Designing a nanobody against endoribonuclease L-PSP

The target is endoribonuclease L-PSP from Agaricomycetes: MASVQKINSDENPKHTHILSHATKVPGLIFLSGQTPVGQDGKVVAGGIKEHTAQCITNLGNVLKAAGSSWENVVKVNVYLKNMDDFGSMNEVYEKLLPAPKPARTCIQAAKLPNDVDVEIEAIAAY

The starting nanobody, numbered sequentially along its chain: QVQLVESGGGLVQAGGSLRLSCAASGFTFTDDLMWWYRQAPGKEREWVAAISSDGGNTWYADSVKGRFTISRDNAKNTVYLQMNSLKPEDTAVYYCNVLVDTRRGKVYDYWGQGTQVTVSA

Predicted structure:
């Protein structure tokens, strides 16, 4: 049987009673969705641009803790509260992620945890 | 018209420090994230740092984290990049950048002319 590692980054708020920041199996890492919270667990100030930047940073912290990086990400899912934010989200996403970009899906969700405007999850190789 | 003017570049020895400034005009500075990019000779332009509209949040590329600090003074419409513990690989033209937001999710991307930073071994 393949081993399963449960991974958490000290740079992100932990919720280990219900999830790990990532689980790692041979070849693949599955990252929990990240909302735009800072280390204090509060949503950072600003709008969708700031929130997208924070989600990407939070995933980057987990990738590093898991022994991977953004260039090894194979799939991203973006969940928006409002699809009207698609363009502004994409501008920040494009600036922060290395090329070539991973596969991606973006959808509008009915409601996200704490009524946030964006949540991002990823799957990475290592 | 949106203008971004960088200053503060120069020649510095490894381990040294420089502070870059970017004076901004022609848009509502307090509404937008500000960004620093750099472009080393023969390389693509790469992201360095970003700061939220109120200055309360900052983000850094892994290569500069812990050495560089982005800040802004919204009263002066100016963004700064404090660069400490400089390394030869930090040699680049540094660009200030702003994304001007639209209601339809369309973003206009404006760049300064850049300021040269050269770090000698």
């Amino acid at each position: 049987m393949a081993s399963v590692q449960k991974i958490n980054s000290d740079e992100n708020p932990k919720h280990t009673h219900i999830l790990s920041h990532a689980t790692k199996v041979p070849g693949l890492i599955f990252l929990s969705g990240q909302t735009p919270v800072g280390q204090d667990g509060k949503v950072v100030a600003g709008g969708i641009k700031e929130h997208t930047a924070q989600c990407i940073t939070n995933l980057g912290n987990v990738l590093k803790a898991a022994g991977s990086s953004w260039e090894n990400v194979v799939k991203v899912n973006v969940y928006l509260k409002n699809m009207d934010d698609f363009g502004s989200m994409n501008e920040v996403y494009e600036k922060l992620l290395p090329a070539p970009k991973p596969a991606r899906t973006c959808i509008q969700a009915a409601k996200l945890p704490n009524d946030v405007d964006v949540e991002i999850e990823a799957i990475a190789a290592y | 018209q949106v203008q971004l003017v960088e200053s503060g570049g120069g020649l510095v020895q490894a381990g040294g420090s420089l502070r870059l400034s970017c004076a901004a005009s022609g848009f509502t500075f307090t509404d937008d994230l500000m960004w620093w990019y750099r472009q080393a000779p023969g390389k693509e332009r790469e992201w360095v740092a970003a700061i939220s509209s109120d200055g309360g949040n900052t983000w850094y590329a892994d290569s500069v984290k812990g050495r560089f600090t982005i800040s802004r003074d919204n009263a002066k419409n100016t963004v700064y990049l404090q660069m400490n513990s400089l390394k030869p690989e930090d040699t680049a033209v540094y660009y200030c950048n702003v994304l001007v937001d639209t209601r339809r999710g369309k973003v206009y991307d404006y760049w300064g002319q850049g300021t040269q930073v050269t770090v000698s071994a």

All structures and binding outcomes here are computed predictions rather than measurements.

1. Problem: The starting design is the first incumbent, the best design so far. Its Arg103, in CDR3, makes no consistent contact with the target. What would you expect from Arg103→Pro? Solution: Expect roughly unchanged binding, although the candidate cannot be placed on the target with confidence. Arginine probably had little to contribute here. The incumbent stays.

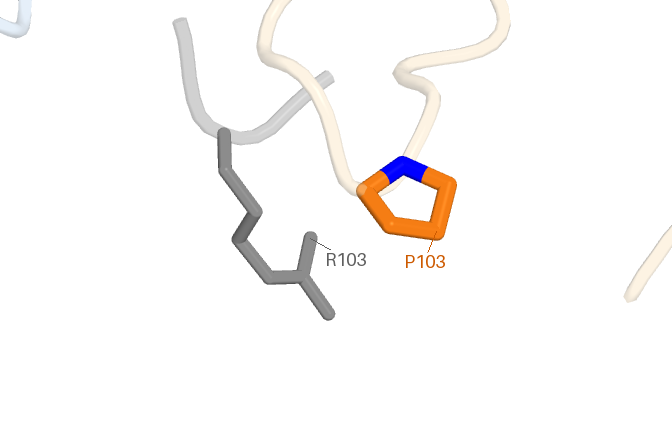
Arg103→Pro is overlaid on the incumbent's pose, with the old side chain gray, the new one orange, and no target residue (blue in other close-ups) near enough to draw. Each close-up shows one of several predicted models, with close polar atoms joined by dashes; the text counts only contacts that most of the models share.

2. Problem: The binder's Leu33, in CDR1, rests against the target's helical Lys49 and Glu50. With Leu33→Ala, would the binder hold on more firmly? Solution: No, less firmly, the prediction says, and no reliable pose emerges. Charged side chains have hydrocarbon stems that leucine can cover, and alanine is probably too short to do so. Leu33 is kept.

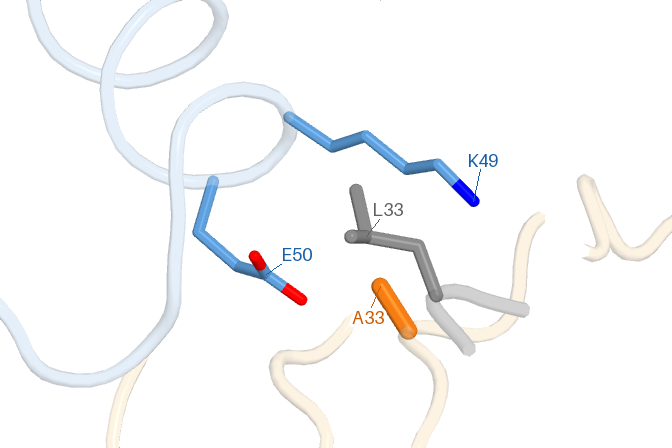
Leu33→Ala is shown beside the target's Lys49 and Glu50.

3. Problem: The binder's Asp54, in CDR2, only grazes Ala45 in a target loop. What is the binding outcome of Asp54→Gln? Solution: A predicted reduction, with the candidate's placement uncertain. So faint a contact does not explain the loss, though aspartate's charge or its influence on the CDR2 turn might matter. The mutation is dropped.

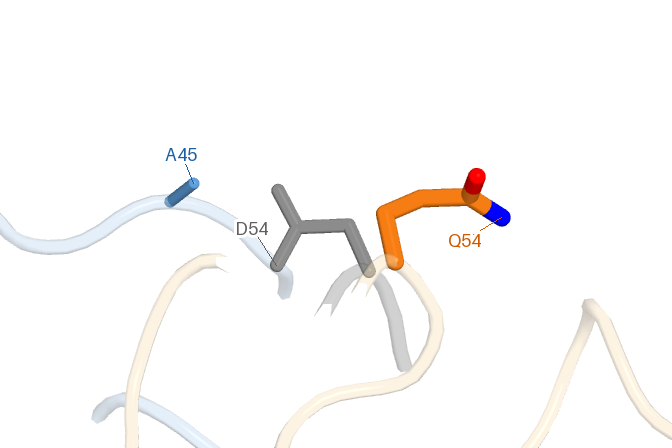
Asp54→Gln is shown near the target's Ala45.

4. Problem: The binder's Asp101, in CDR3, hydrogen-bonds to the target's Ser88. Does Asp101→Asn hurt binding? Solution: Yes, it hurts predicted binding, and the model settles on no dependable pose. Asparagine keeps nearly the same shape but loses the negative charge, which suggests that the charge is useful near the target's Lys49. The incumbent stands.

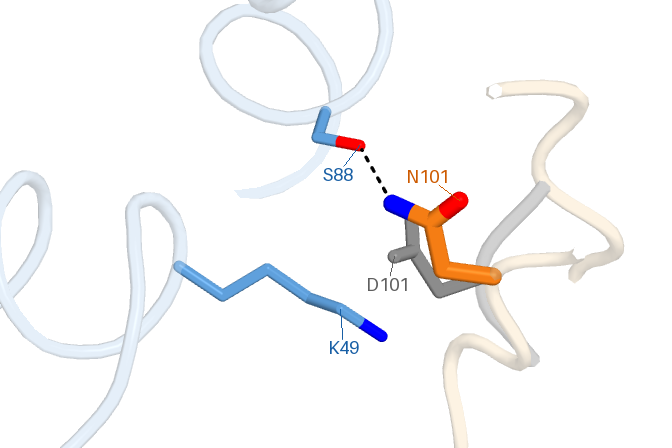
Asp101→Asn is shown with the target's Lys49 and Ser88.

5. Problem: The binder's Asp109, in CDR3, forms a salt bridge with the target's Lys95 but also lies near the like-charged Glu91. Does Asp109→Phe strengthen binding? Solution: No, predicted binding gets weaker, and the docking becomes doubtful. Phenylalanine would remove the repulsion, but losing the salt bridge and putting a bulky ring among charges apparently costs more. Asp109 remains.

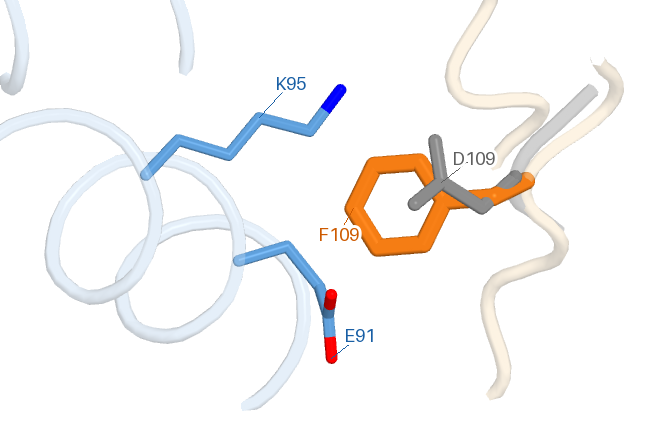
Asp109→Phe is shown with the target's Glu91 and Lys95.

6. Problem: The binder's Ser53, in CDR2, hydrogen-bonds to the target's Glu50 through both backbone and side chain. How does Ser53→Gln affect affinity? Solution: Predicted affinity decreases, with no trustworthy pose. Glutamine can also donate hydrogen bonds, but it is probably too long to reproduce serine's close, two-point hold on the carboxylate. The candidate is set aside.

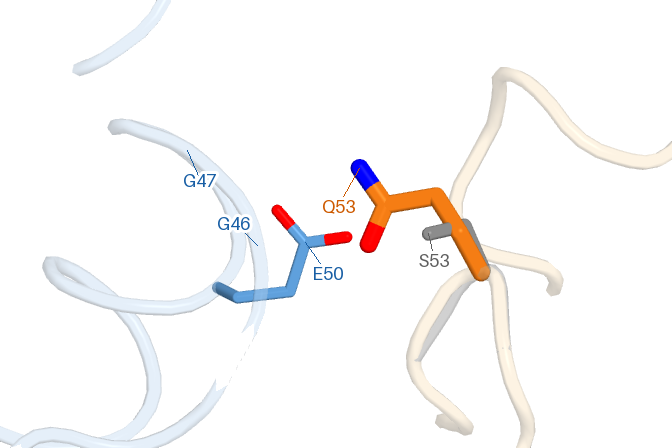
Ser53→Gln is overlaid on the incumbent's pose near the target's Gly46, Gly47 and Glu50.

7. Problem: The binder's Asn97, at the base of CDR3, hydrogen-bonds to the target's helical Lys95. What would you expect if Asn97→Ser were applied? Solution: Expect stronger binding, probably. Serine makes a hydrogen bond to the same lysine, so the contacts alone do not account for the gain. A smaller hydrogen-bond acceptor may simply fit more comfortably. This candidate becomes the incumbent.

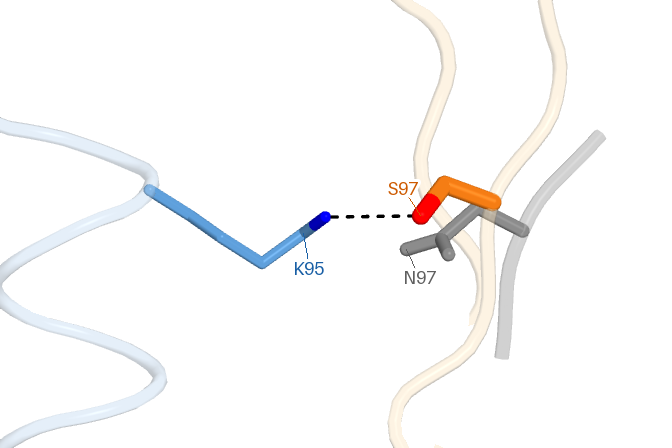
Asn97→Ser is shown with the target's Lys95.

8. Problem: In the incumbent, now carrying Ser97, Arg103 of CDR3 still has no lasting partner on the target. Would Arg103→Pro give a firmer hold in this setting? Solution: No, it is predicted to hold about as firmly as before. Proline finds no regular partner either, suggesting that this position lies outside the working interface. Arg103 is retained.

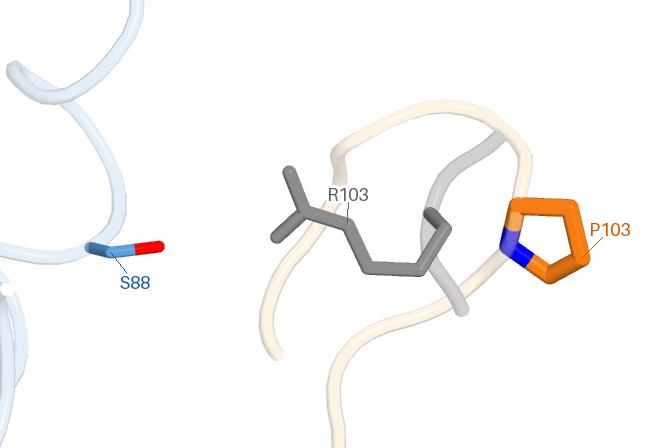
Arg103→Pro is shown with the target's Ser88.

9. Problem: The binder's Asp32, in CDR1, formed a salt bridge with the target's Lys49 in the starting design but only brushes it in the incumbent. What is the binding outcome of Asp32→Glu? Solution: A predicted improvement. Glu32 forms the salt bridge, and the binder's Ser53 regains a hydrogen bond to the target's Glu50. The extra methylene likely brings the charge within easier reach of the lysine. Glu32 joins Ser97 in the new incumbent.

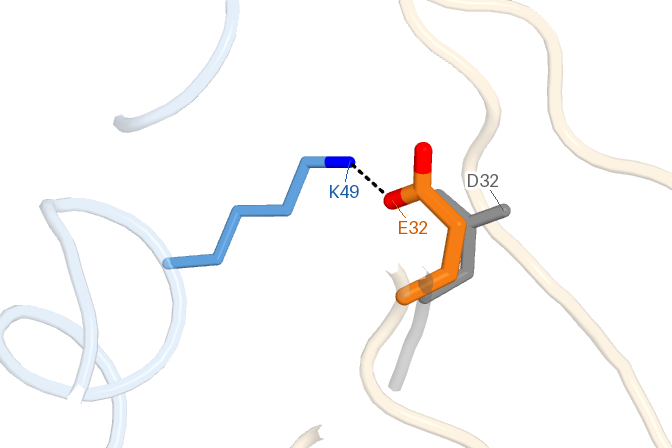
Asp32→Glu is shown with the target's Lys49.

10. Problem: The binder's Asp101, in CDR3, now has a salt bridge to the target's Lys49 as well as its hydrogen bond to Ser88. Does Asp101→Tyr hurt binding? Solution: Yes, it hurts predicted binding badly, and no convincing pose is found. Like asparagine, tyrosine cannot form the salt bridge, and its large ring may also crowd the site. The incumbent is unchanged.

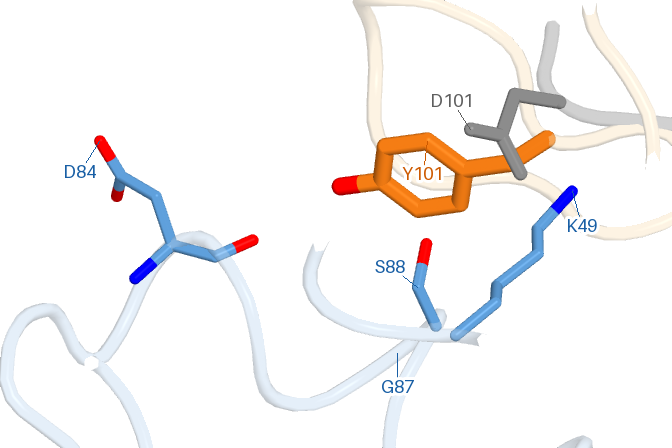
Asp101→Tyr is overlaid on the incumbent's pose among the target's Lys49, Asp84, Gly87 and Ser88.

11. Problem: The binder's Ser52, in CDR2, makes only light contact with the target's Glu50. Does Ser52→Gly strengthen binding? Solution: No, predicted binding stays about the same. Glycine just reaches Glu50 too, while the binder's Asn57 picks up a hydrogen bond to the backbone of the target's Ala45. The serine hydroxyl appears dispensable, but with no clear gain, Ser52 stays.

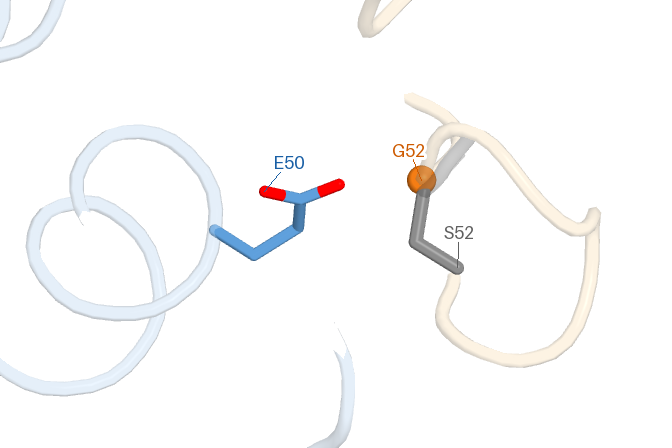
Ser52→Gly is shown beside the target's Glu50.

12. Problem: The same Ser52 of the binder sits at the edge of contact with the target's negatively charged Glu50. What effect does Ser52→Lys have on affinity? Solution: Predicted affinity decreases sharply, and the binder's position becomes uncertain. Opposite charges could pair in principle, but with glycine tolerated and lysine not, the likely explanation is a space that admits only small residues. The mutation is discarded.

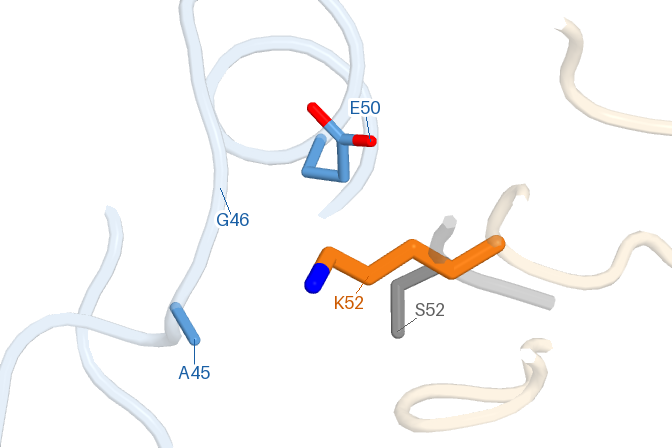
Ser52→Lys is shown near the target's Ala45, Gly46 and Glu50.

13. Problem: The binder's Asp101, in CDR3, links the target's Lys49 and Ser88 by a salt bridge and a hydrogen bond. What would you expect from Asp101→Glu? Solution: Expect weaker binding, likely. Glu101 makes neither contact and lies near the target's like-charged Glu91. The binder also loses a hydrogen bond from Ser53 to Glu50 and the packing of Leu99 against Val92. Taken with asparagine and tyrosine, this suggests that the site needs both negative charge and short reach. Asp101 is kept.

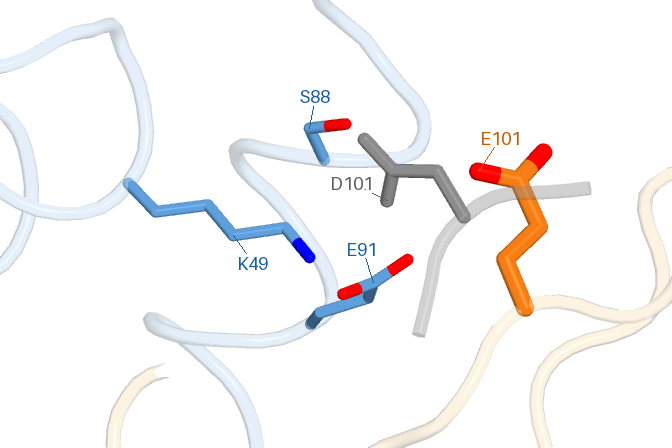
Asp101→Glu is shown with the target's Lys49, Ser88 and Glu91.

14. Problem: The binder's Trp59, in CDR2, lies across Glu50, Ala53, Gln54 and Thr57 on a target helix, and hydrogen-bonds to Gln54. With Trp59→Thr, would the binder hold on more firmly? Solution: No, far less firmly by prediction, and without a credible pose. Threonine presumably cannot replace an indole ring that provides both a broad packing surface and a hydrogen-bond donor. The incumbent stands.

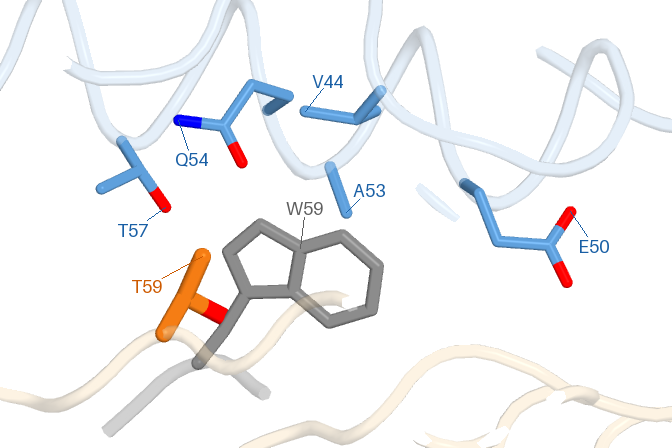
Trp59→Thr is shown with the target's Val44, Glu50, Ala53, Gln54 and Thr57.

15. Problem: The binder's Asn57, in CDR2, leans against Val44 in a target loop. What is the binding outcome of Asn57→Thr? Solution: A large predicted improvement. The new threonine only skims the target's Val44 and Gln54, while the binder's Leu99, in CDR3, gains packing against Lys49. These modest changes do not explain so large a gain, though a branched side chain might steady CDR2 and help the whole binder seat. The candidate, carrying Glu32, Thr57 and Ser97, becomes the incumbent.

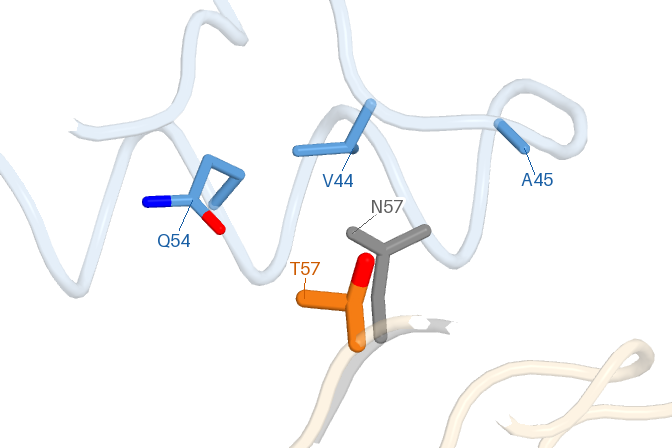
Asn57→Thr is shown with the target's Val44, Ala45 and Gln54.

16. Problem: The binder's Val107, in CDR3, nestles against the target's helical Ser88 and Glu91. Does Val107→Leu hurt binding? Solution: Yes, it hurts predicted binding severely. Leucine keeps only the Glu91 contact. Elsewhere, the binder's Leu99 loses its packing against Lys49 and Val92, and Asp101 loses its salt bridge to Lys49. The longer side chain probably nudges CDR3 out of place. Val107 remains.

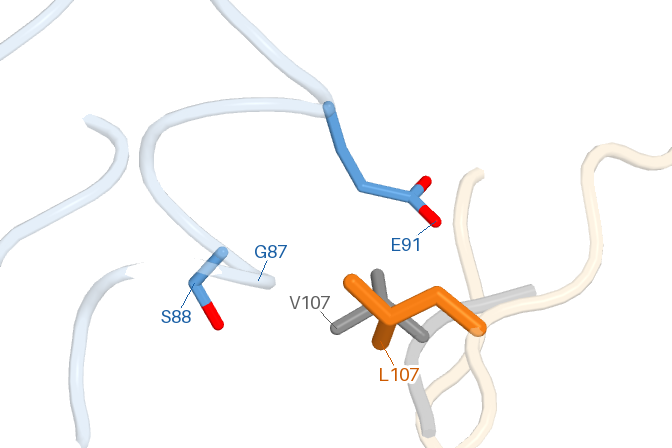
Val107→Leu is shown with the target's Gly87, Ser88 and Glu91.

The best design overall is candidate 15, which combines Asp32→Glu, Asn57→Thr and Asn97→Ser. It is predicted to bind much better than the starting nanobody, and its interface is modelled with confidence.

Its sequence is: QVQLVESGGGLVQAGGSLRLSCAASGFTFTDELMWWYRQAPGKEREWVAAISSDGGTTWYADSVKGRFTISRDNAKNTVYLQMNSLKPEDTAVYYCSVLVDTRRGKVYDYWGQGTQVTVSA

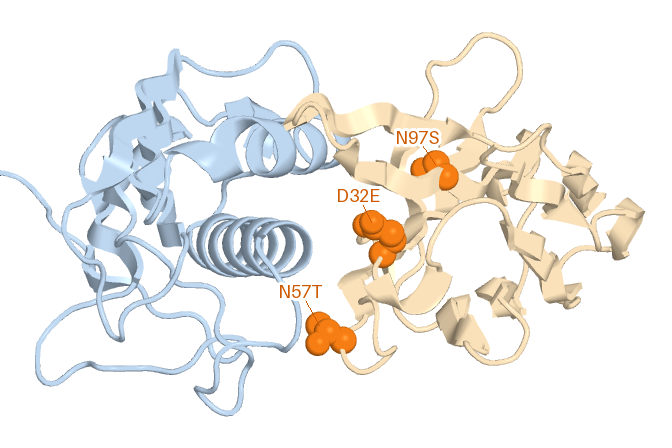
The final complex shows the target in pale blue, the binder in pale orange, and the side chains that differ from the start as orange spheres.

What does this target want from a binder? The predictions favor acidic and small polar partners for two of its helical lysines. The target's Lys49 pairs with a longer acid at binder position 32 and a short one at 101. Its Lys95 takes a hydrogen bond from Ser97 and a salt bridge from Asp109.

Around these, the predictions favor closely fitted packing: the binder's broad Trp59 across the helix bearing Gln54, Leu33 against Lys49 and Glu50, and compact Val107 against Ser88 and Glu91. In CDR2 they favor a small residue at 52, serine at 53 to hold the target's Glu50, aspartate at 54 and threonine at 57. The binder's Trp35, Tyr37, Trp47 and Leu99 cover the target's Val92, Lys95 and Leu96, and its Asp62 pairs with Lys64, though none of these was varied.

The changes to avoid, by these predictions, are shrinking binder residues 33 or 59, lengthening 52, 53, 101 or 107, and replacing the aspartates at 54, 101 or 109 with neutral residues. Position 103 seems to matter little, and the predicted gains all come from modest changes in side-chain length or shape that preserve charge.